A long strip of exposed hydrocarbon with charged side chains along its rim poses two chemical problems: a binder has to cover the nonpolar surface, and it has to accommodate the charges beside it. The site on PaREP7, a protein from Thermoproteaceae, was of this kind. It was mostly helical and rich in leucine, valine and alanine, with arginines and glutamates at its edges. All structures, and the effect of every sequence change, were inferred by computation rather than measured.

Target sequence: MSIDLKILEEVVERAVKRALEEARSEEMKAVAEALKALADYTKAGFTQVTTEIKELKARVENLEKRVSNVEDGLGSLTEATLSRYVWEDLRLEVEGRGERVLARRRNARVDGLDVDLLVETDRSVYVVEVKTRARRRDVDAVVRKAEAARGAYGKPAVAILAGVRIGDDVEKYAKGKGVLVYRY

Starting minibinder, 89 residues: SLLEKEADKSIKFVEKNSDLSKKEIKKLVKKAKKEMKEYDPNKDKYNDPLKAFLFLLVIALRVLPKINNKKSLKKVSTFFIKKIISVLQ

Predicted starting complex, target first:
């Protein structure tokens, strides 16, 4: 609002008082009182609207925060589920090649890096990055984690990118980096 | 401005429907403009419905007490009340 409602009240009060003092008829007094009533009604209406807008803004801000929290939680739950499926497929493939699984670790820490799924065999260490939607940066991340695992375990390291949504450009990038792709 | 157009329409209506001269009506409207400036000195735009409402209200309250004829008072007050209500819609 471009005018202060308190100023509106002051101007109206003064103008009505002047008009009532000058009034020479009951008709003029009635008109002055009607105009005052319109001004009082107008002030009340603007005050109520301003209050309701303020409350609505607060509710929208709270809702935005709640949606953000739900999105974060859903992403974490989905990746945990994928990690189990990746482990099941990887175990069958590794054992089918005659490798013996020595350890399986979820959320392992290797040289200060968090590895989503790490599987050590008698021949190799498998380092898996698990993403619902894979990006090029996830390929680079799993390469770094595999290099760290090779140093830590003293064995050849195999980098795997696993995900539900892996675009053709990301898969081609992974292939160029020697990273295996598991689609789900 | 839009509000000055409304003021001009009000001056014409009051002149036609009362015994007040055009000179006297313009004097009363000028006093109303001065009063508005005293309460909102940095605002020149009258596109704000609240400013338009207040301006018409102050004009009406300066003009109506000067009308002595009962028939003219009814006509002019009805005009101002209708005009003021229309600004709020």

The binder met the target mainly through its third and fourth helices. Helix 3 presented Leu50, Phe53, Leu54, Leu57, Leu61, Leu64 and Pro65, while helix 4 added Lys70, Leu73, Ser77, Ile85 and Leu88. Helix 2 and the loop after it supplied a few more contacts. Each variant was made from the best design up to that point, called the working design, and compared with it.

The first variant had alanine in place of Tyr39 and aspartate in place of Asn68, and it far outperformed the start in silico. In helix 2, Tyr39 had rested on target Ile7 and Val11 and hydrogen-bonded to target Arg14, whereas alanine only grazed the nonpolar pair. In the loop after helix 3, Asn68 had hardly reached target Arg24, but the similarly sized, negative aspartate formed a salt bridge with it. Binder Glu35 also gained a salt bridge to target Arg14, and the backbone of binder Pro65 a hydrogen bond to target Arg24. Better pairing with these arginines may explain the gain, though neither replacement was tested alone. Both entered the working design.

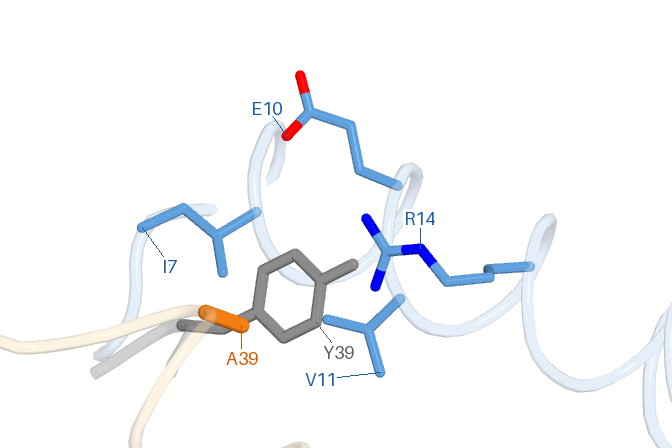
Alanine in place of Tyr39 near target Ile7, Val11 and Arg14, with the old side chain gray, the new one orange and target residues blue. Each close-up shows one of several predicted models, with close polar atoms joined by dashes; the text goes by what most predictions agree on, which may be fewer bonds.

With proline in place of Tyr46 and histidine in place of Leu61, predicted affinity fell sharply. The loop residue Tyr46 had lain against target Met1 and hydrogen-bonded to its backbone. Leu61 had occupied a nonpolar pocket formed by target Ala15, Val16, Ala19, Ala32 and Leu35. The variant could not be placed reliably on the target, so its new contacts were unknown. A polar ring probably suited that pocket poorly, and proline may also have distorted the loop.

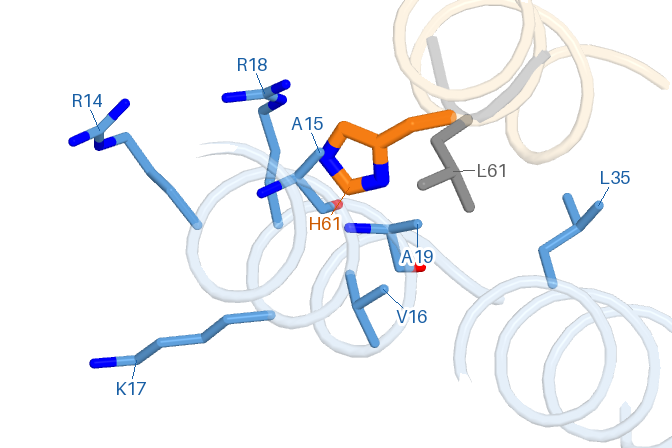
Histidine in place of Leu61, overlaid on the working design's pose near target Ala15, Val16, Ala19 and Leu35.

Leucine in place of Asp40, together with valine in place of Leu64, made predicted binding much weaker. Asp40, in the loop after helix 2, had only brushed target Ile3 and Ile7, while Leu64 had leaned on target Met28. No dependable model of the complex emerged. Valine is shorter than leucine and less comfortable in a helix, but the change in the loop could equally have been responsible.

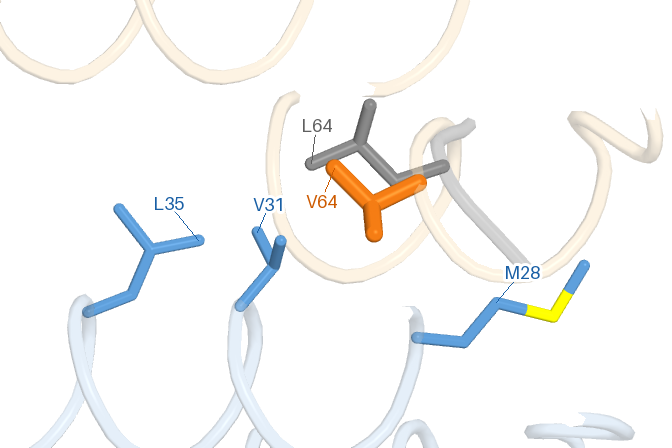
Valine in place of Leu64, beside target Met28, Val31 and Leu35.

A variant with only glutamate in place of Asp40 underperformed in silico. The longer side chain kept the negative charge and settled against target Ile3, which aspartate had scarcely reached. Closer contact thus came with a poorer outcome, and the contacts did not explain why.

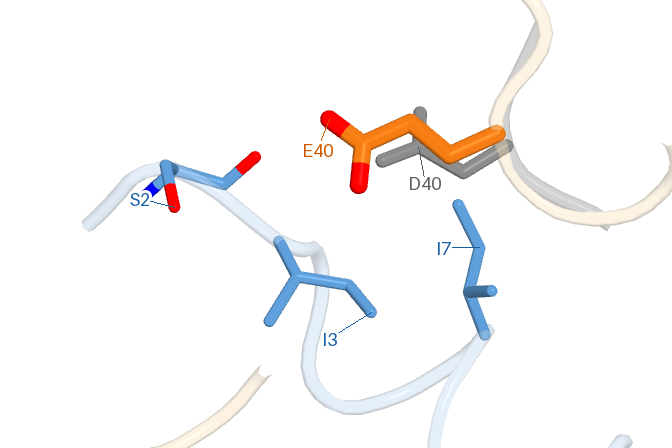
Glutamate in place of Asp40, near target Ser2, Ile3 and Ile7.

Glutamate in place of Leu73 brought a large fall in predicted affinity. This helix 4 leucine had lain across target Glu27 and Met28. The variant had no trustworthy bound structure, but it presumably lost a nonpolar partner for the methionine while bringing two negative charges together.

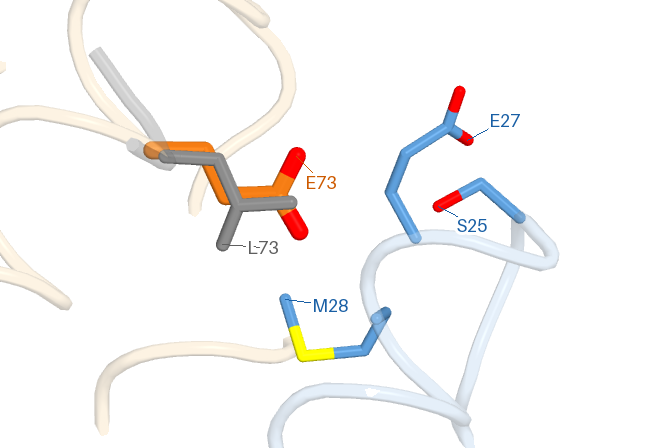
Glutamate in place of Leu73, with target Ser25, Glu27 and Met28.

With phenylalanine in place of both Leu54 and Leu61, predicted binding was far weaker. Leu54 had covered target Leu8 and Val11, two helical turns from Leu61 in its pocket. Where the new rings would sit was uncertain. Since both positions stayed hydrophobic, excess bulk or unsuitable shape at one or both seemed the likeliest cause.

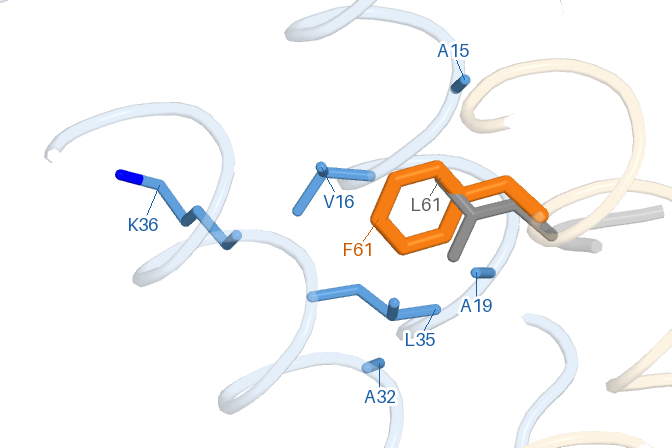
Phenylalanine in place of Leu61, among target Ala15, Val16, Ala19, Ala32 and Leu35.

The variant with arginine in place of Ile85 underperformed by a wide margin in silico. From helix 4, Ile85 had met target Leu38, hydrocarbon against hydrocarbon. No clear binding arrangement was found for the variant. Arginine's charged group is costly to remove from water, and a leucine would probably have offered it nothing in return.

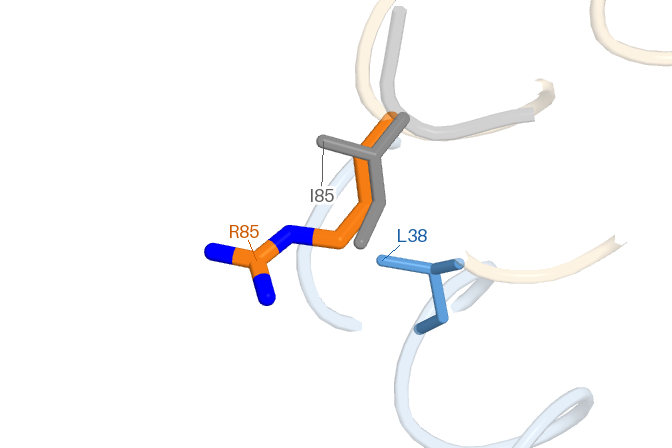
Arginine in place of Ile85, next to target Leu38.

Next came leucine in place of Tyr46 and proline in place of Val58, and predicted affinity fell steeply. Tyr46 had contacted target Met1, while Val58 had made only glancing contact with target Val11 and Arg18. The new contacts could not be established. Leucine lacks tyrosine's hydrogen-bonding hydroxyl, and proline, having no backbone amide hydrogen, may have disrupted the middle of helix 3. A residue that contributes little contact can still support the helix that positions its neighbors.

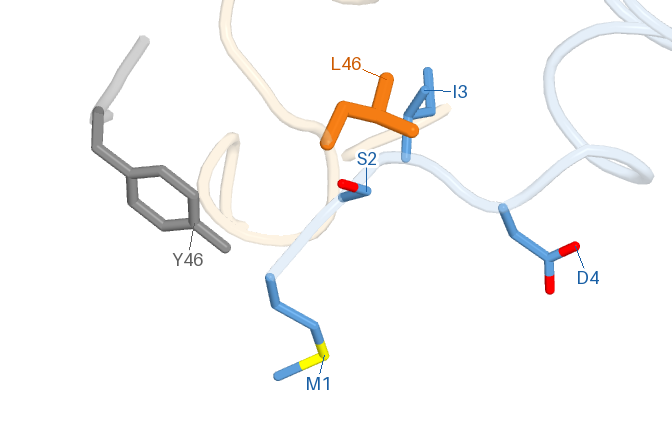
Leucine in place of Tyr46, overlaid on the working design's pose near target Met1, Ser2, Ile3 and Asp4.

Serine in place of both Lys51 and Phe53 gave much weaker predicted binding. Near the start of helix 3, Lys51 had only skimmed target Ile3, whereas the Phe53 ring had spanned target Leu38, Ala39 and Thr42. The variant's position on the target was unresolved. A small polar serine could hardly cover the same surface as the ring, making that loss the more plausible cause.

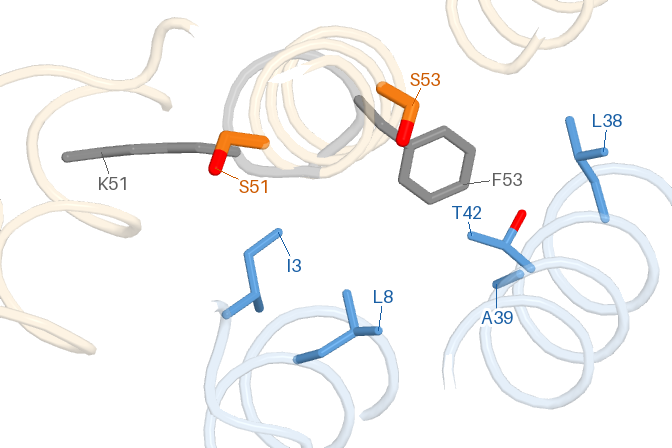
Serine in place of Lys51 and Phe53, with target Ile3, Leu8, Leu38, Ala39 and Thr42.

Carrying leucine in place of Asp48 and alanine in place of Leu50, another variant greatly underperformed in silico. The loop residue Asp48 had lightly touched target Ser2 and Ile3, and Leu50 had nestled among target Ile3, Leu8 and Phe46. No reliable complex was obtained. Alanine may have left a gap in that cluster, and removing an aspartate just ahead of helix 3 may have destabilized its first turn.

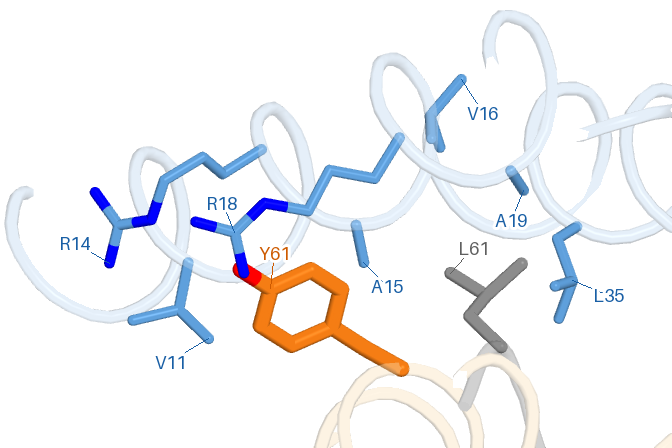
Tyrosine in place of Leu61, near target Ala15, Val16, Ala19 and Leu35.

That paired variant followed one with only tyrosine in place of Leu61, for which predicted affinity also fell a long way. Its contacts were uncertain, but the leucine's pocket around target Ala15, Val16 and Leu35 probably had too little room for a ring and no good partner for a hydroxyl. Unlike the pair at Asp48 and Leu50, this result could be assigned to a single position.

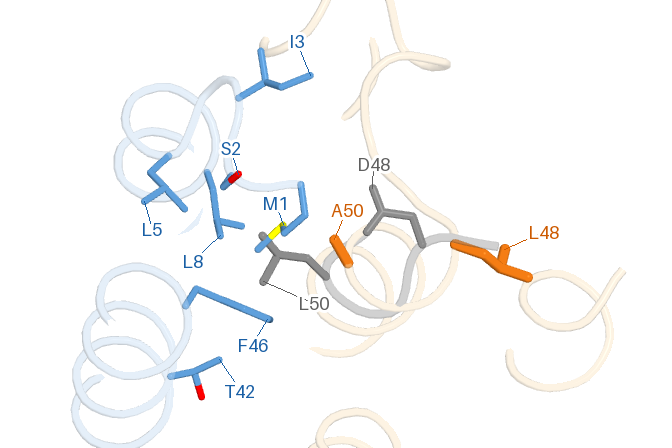
Leucine in place of Asp48 and alanine in place of Leu50, with target Ser2, Ile3, Leu8 and Phe46.

With isoleucine in place of Leu61, predicted binding was far weaker, and no convincing bound structure emerged. Isoleucine matches leucine in size and is similarly hydrophobic, but branches one carbon nearer the backbone. Together with the histidine, phenylalanine and tyrosine variants, this suggested that the pocket selected for leucine's particular shape.

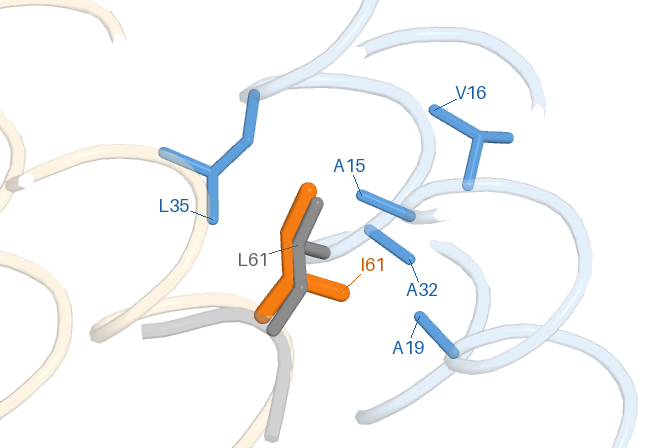
Isoleucine in place of Leu61, among target Ala15, Val16, Ala19, Ala32 and Leu35.

With arginine in place of Lys74, predicted affinity rose. Neither side chain at this helix 4 position kept a consistent contact with the target, and both were positively charged, so the contacts left the gain unexplained. Arg74 joined the working design.

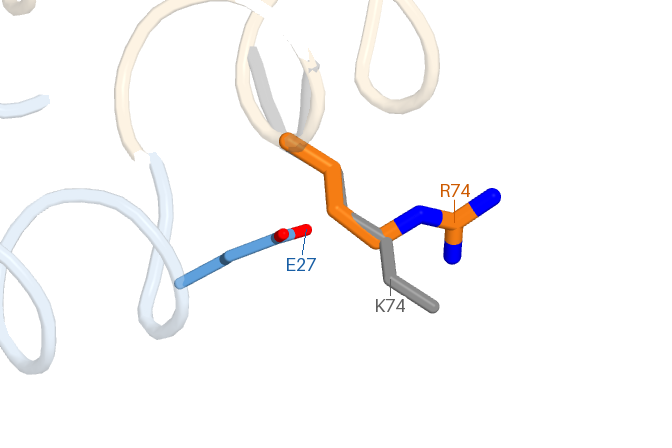
Arginine in place of Lys74, shown with target Glu27.

Isoleucine in place of Pro65, combined with alanine in place of Lys66, underperformed heavily in silico. At the end of helix 3, Pro65 had fitted against target Ala19, Glu22 and Met28, while Lys66 had just reached that glutamate. The variant could not be positioned with any certainty. Losing proline's compact ring and backbone constraint, or a positive charge near an acid, may have been to blame.

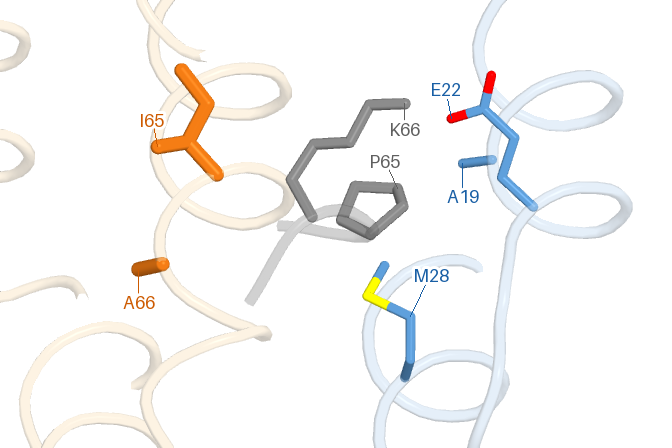
Isoleucine in place of Pro65 and alanine in place of Lys66, overlaid on the working design's pose near target Ala19, Glu22 and Met28.

Tryptophan in place of Val58 and leucine in place of Asp68 left predicted binding much weaker. Val58 had sat at the fringe of target Val11, Ala15 and Arg18, and Asp68 had formed the salt bridge to target Arg24. Although the new arrangement was unclear, leucine could not have kept that bridge, and the large indole may have crowded the target helix.

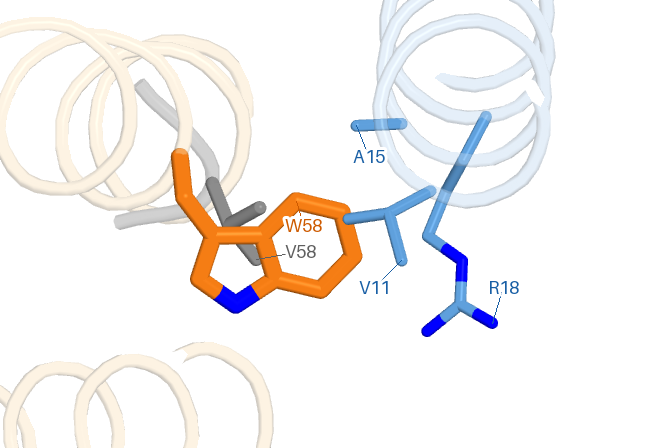
Tryptophan in place of Val58, facing target Val11, Ala15 and Arg18.

Serine in place of Lys51, with alanine in place of Ile84, made predicted binding stronger. Serine grazed target Ile3 as lysine had. In helix 4, Ile84 had pressed on target Leu38, which alanine hardly reached. Binder Leu57 shifted from target Val12 and Leu35 to target Ala39, and binder Asp48 lost a hydrogen bond to target Ser2. The smaller side chains may have let the helices settle differently, though the contacts gave no clear reason for the gain. Both replacements were kept. That Ser51 was tolerated here also pointed to Phe53 as the costly loss in the double-serine variant.

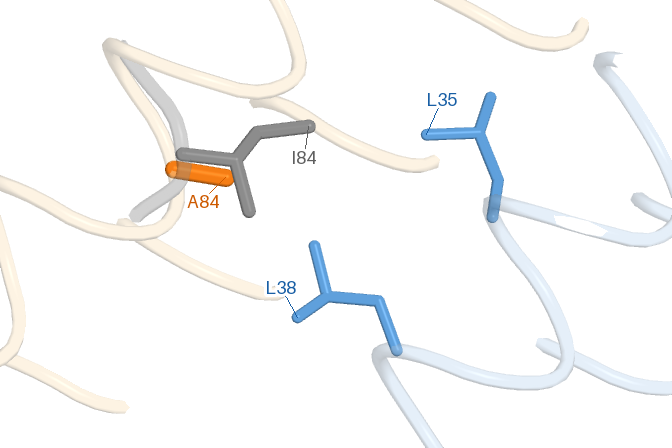
Alanine in place of Ile84, near target Leu35 and Leu38.

Histidine in place of Lys70 left predicted affinity about the same. This helix 4 lysine had lain against target Glu27 and formed a salt bridge with it. Histidine stayed against the glutamate and made a hydrogen bond, apparently a comparable interaction here. The working design retained lysine.

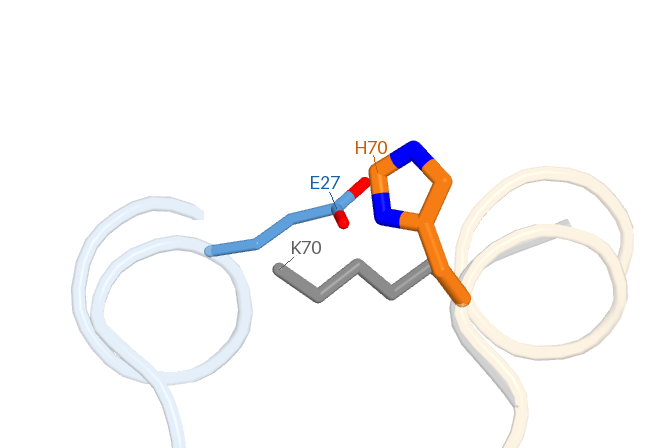
Histidine in place of Lys70, beside target Glu27.

A variant with isoleucine in place of Met36 roughly matched the working design in silico. Neither nonpolar residue at this helix 2 position made lasting contact with the target, consistent with the neutral outcome. Methionine stayed.

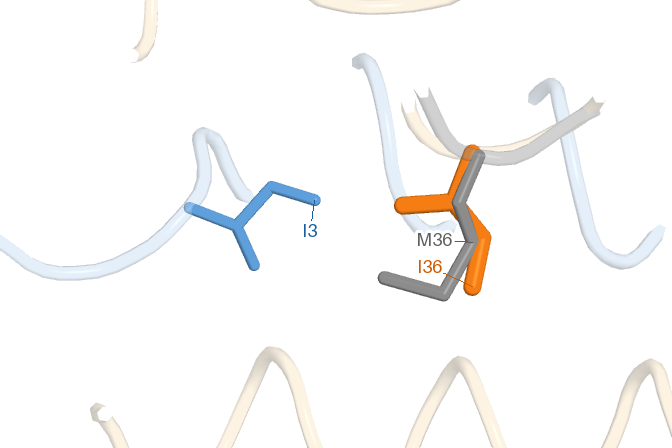
Isoleucine in place of Met36, shown with target Ile3.

The best design overall therefore differed from the start by Ala39, Ser51, Asp68, Arg74 and Ala84. Its interface was modelled with confidence, and its predicted binding was far stronger than that of the start.

Final sequence: SLLEKEADKSIKFVEKNSDLSKKEIKKLVKKAKKEMKEADPNKDKYNDPLSAFLFLLVIALRVLPKIDNKKSLRKVSTFFIKKAISVLQ

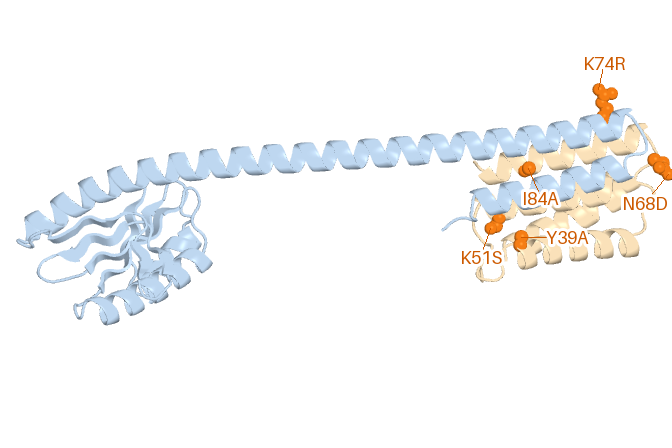
The whole final complex, with the target pale blue, the binder pale orange and the side chains that differ from the start as orange spheres.

The predictions favored a closely fitted nonpolar face on helices 3 and 4. The clearest preferences were for leucine at binder position 61, in the pocket around target Ala15 and Leu35, and for aliphatic over charged side chains at positions 73 and 85, against target Met28 and Leu38 respectively. Paired replacements argued less directly for keeping the aromatic Phe53, the leucines at 50, 54 and 64, the compact Val58 and Pro65, and Tyr46 in the loop. At the rim, the favored design set acidic Glu35 and Asp68 against target Arg18 and Arg24, and either lysine or histidine at position 70 served for target Glu27. The predictions disfavored rings or beta branching at position 61, a longer acid at position 40 and charges on the nonpolar face, and probably also proline in the middle of helix 3 and small residues at positions 50 and 53.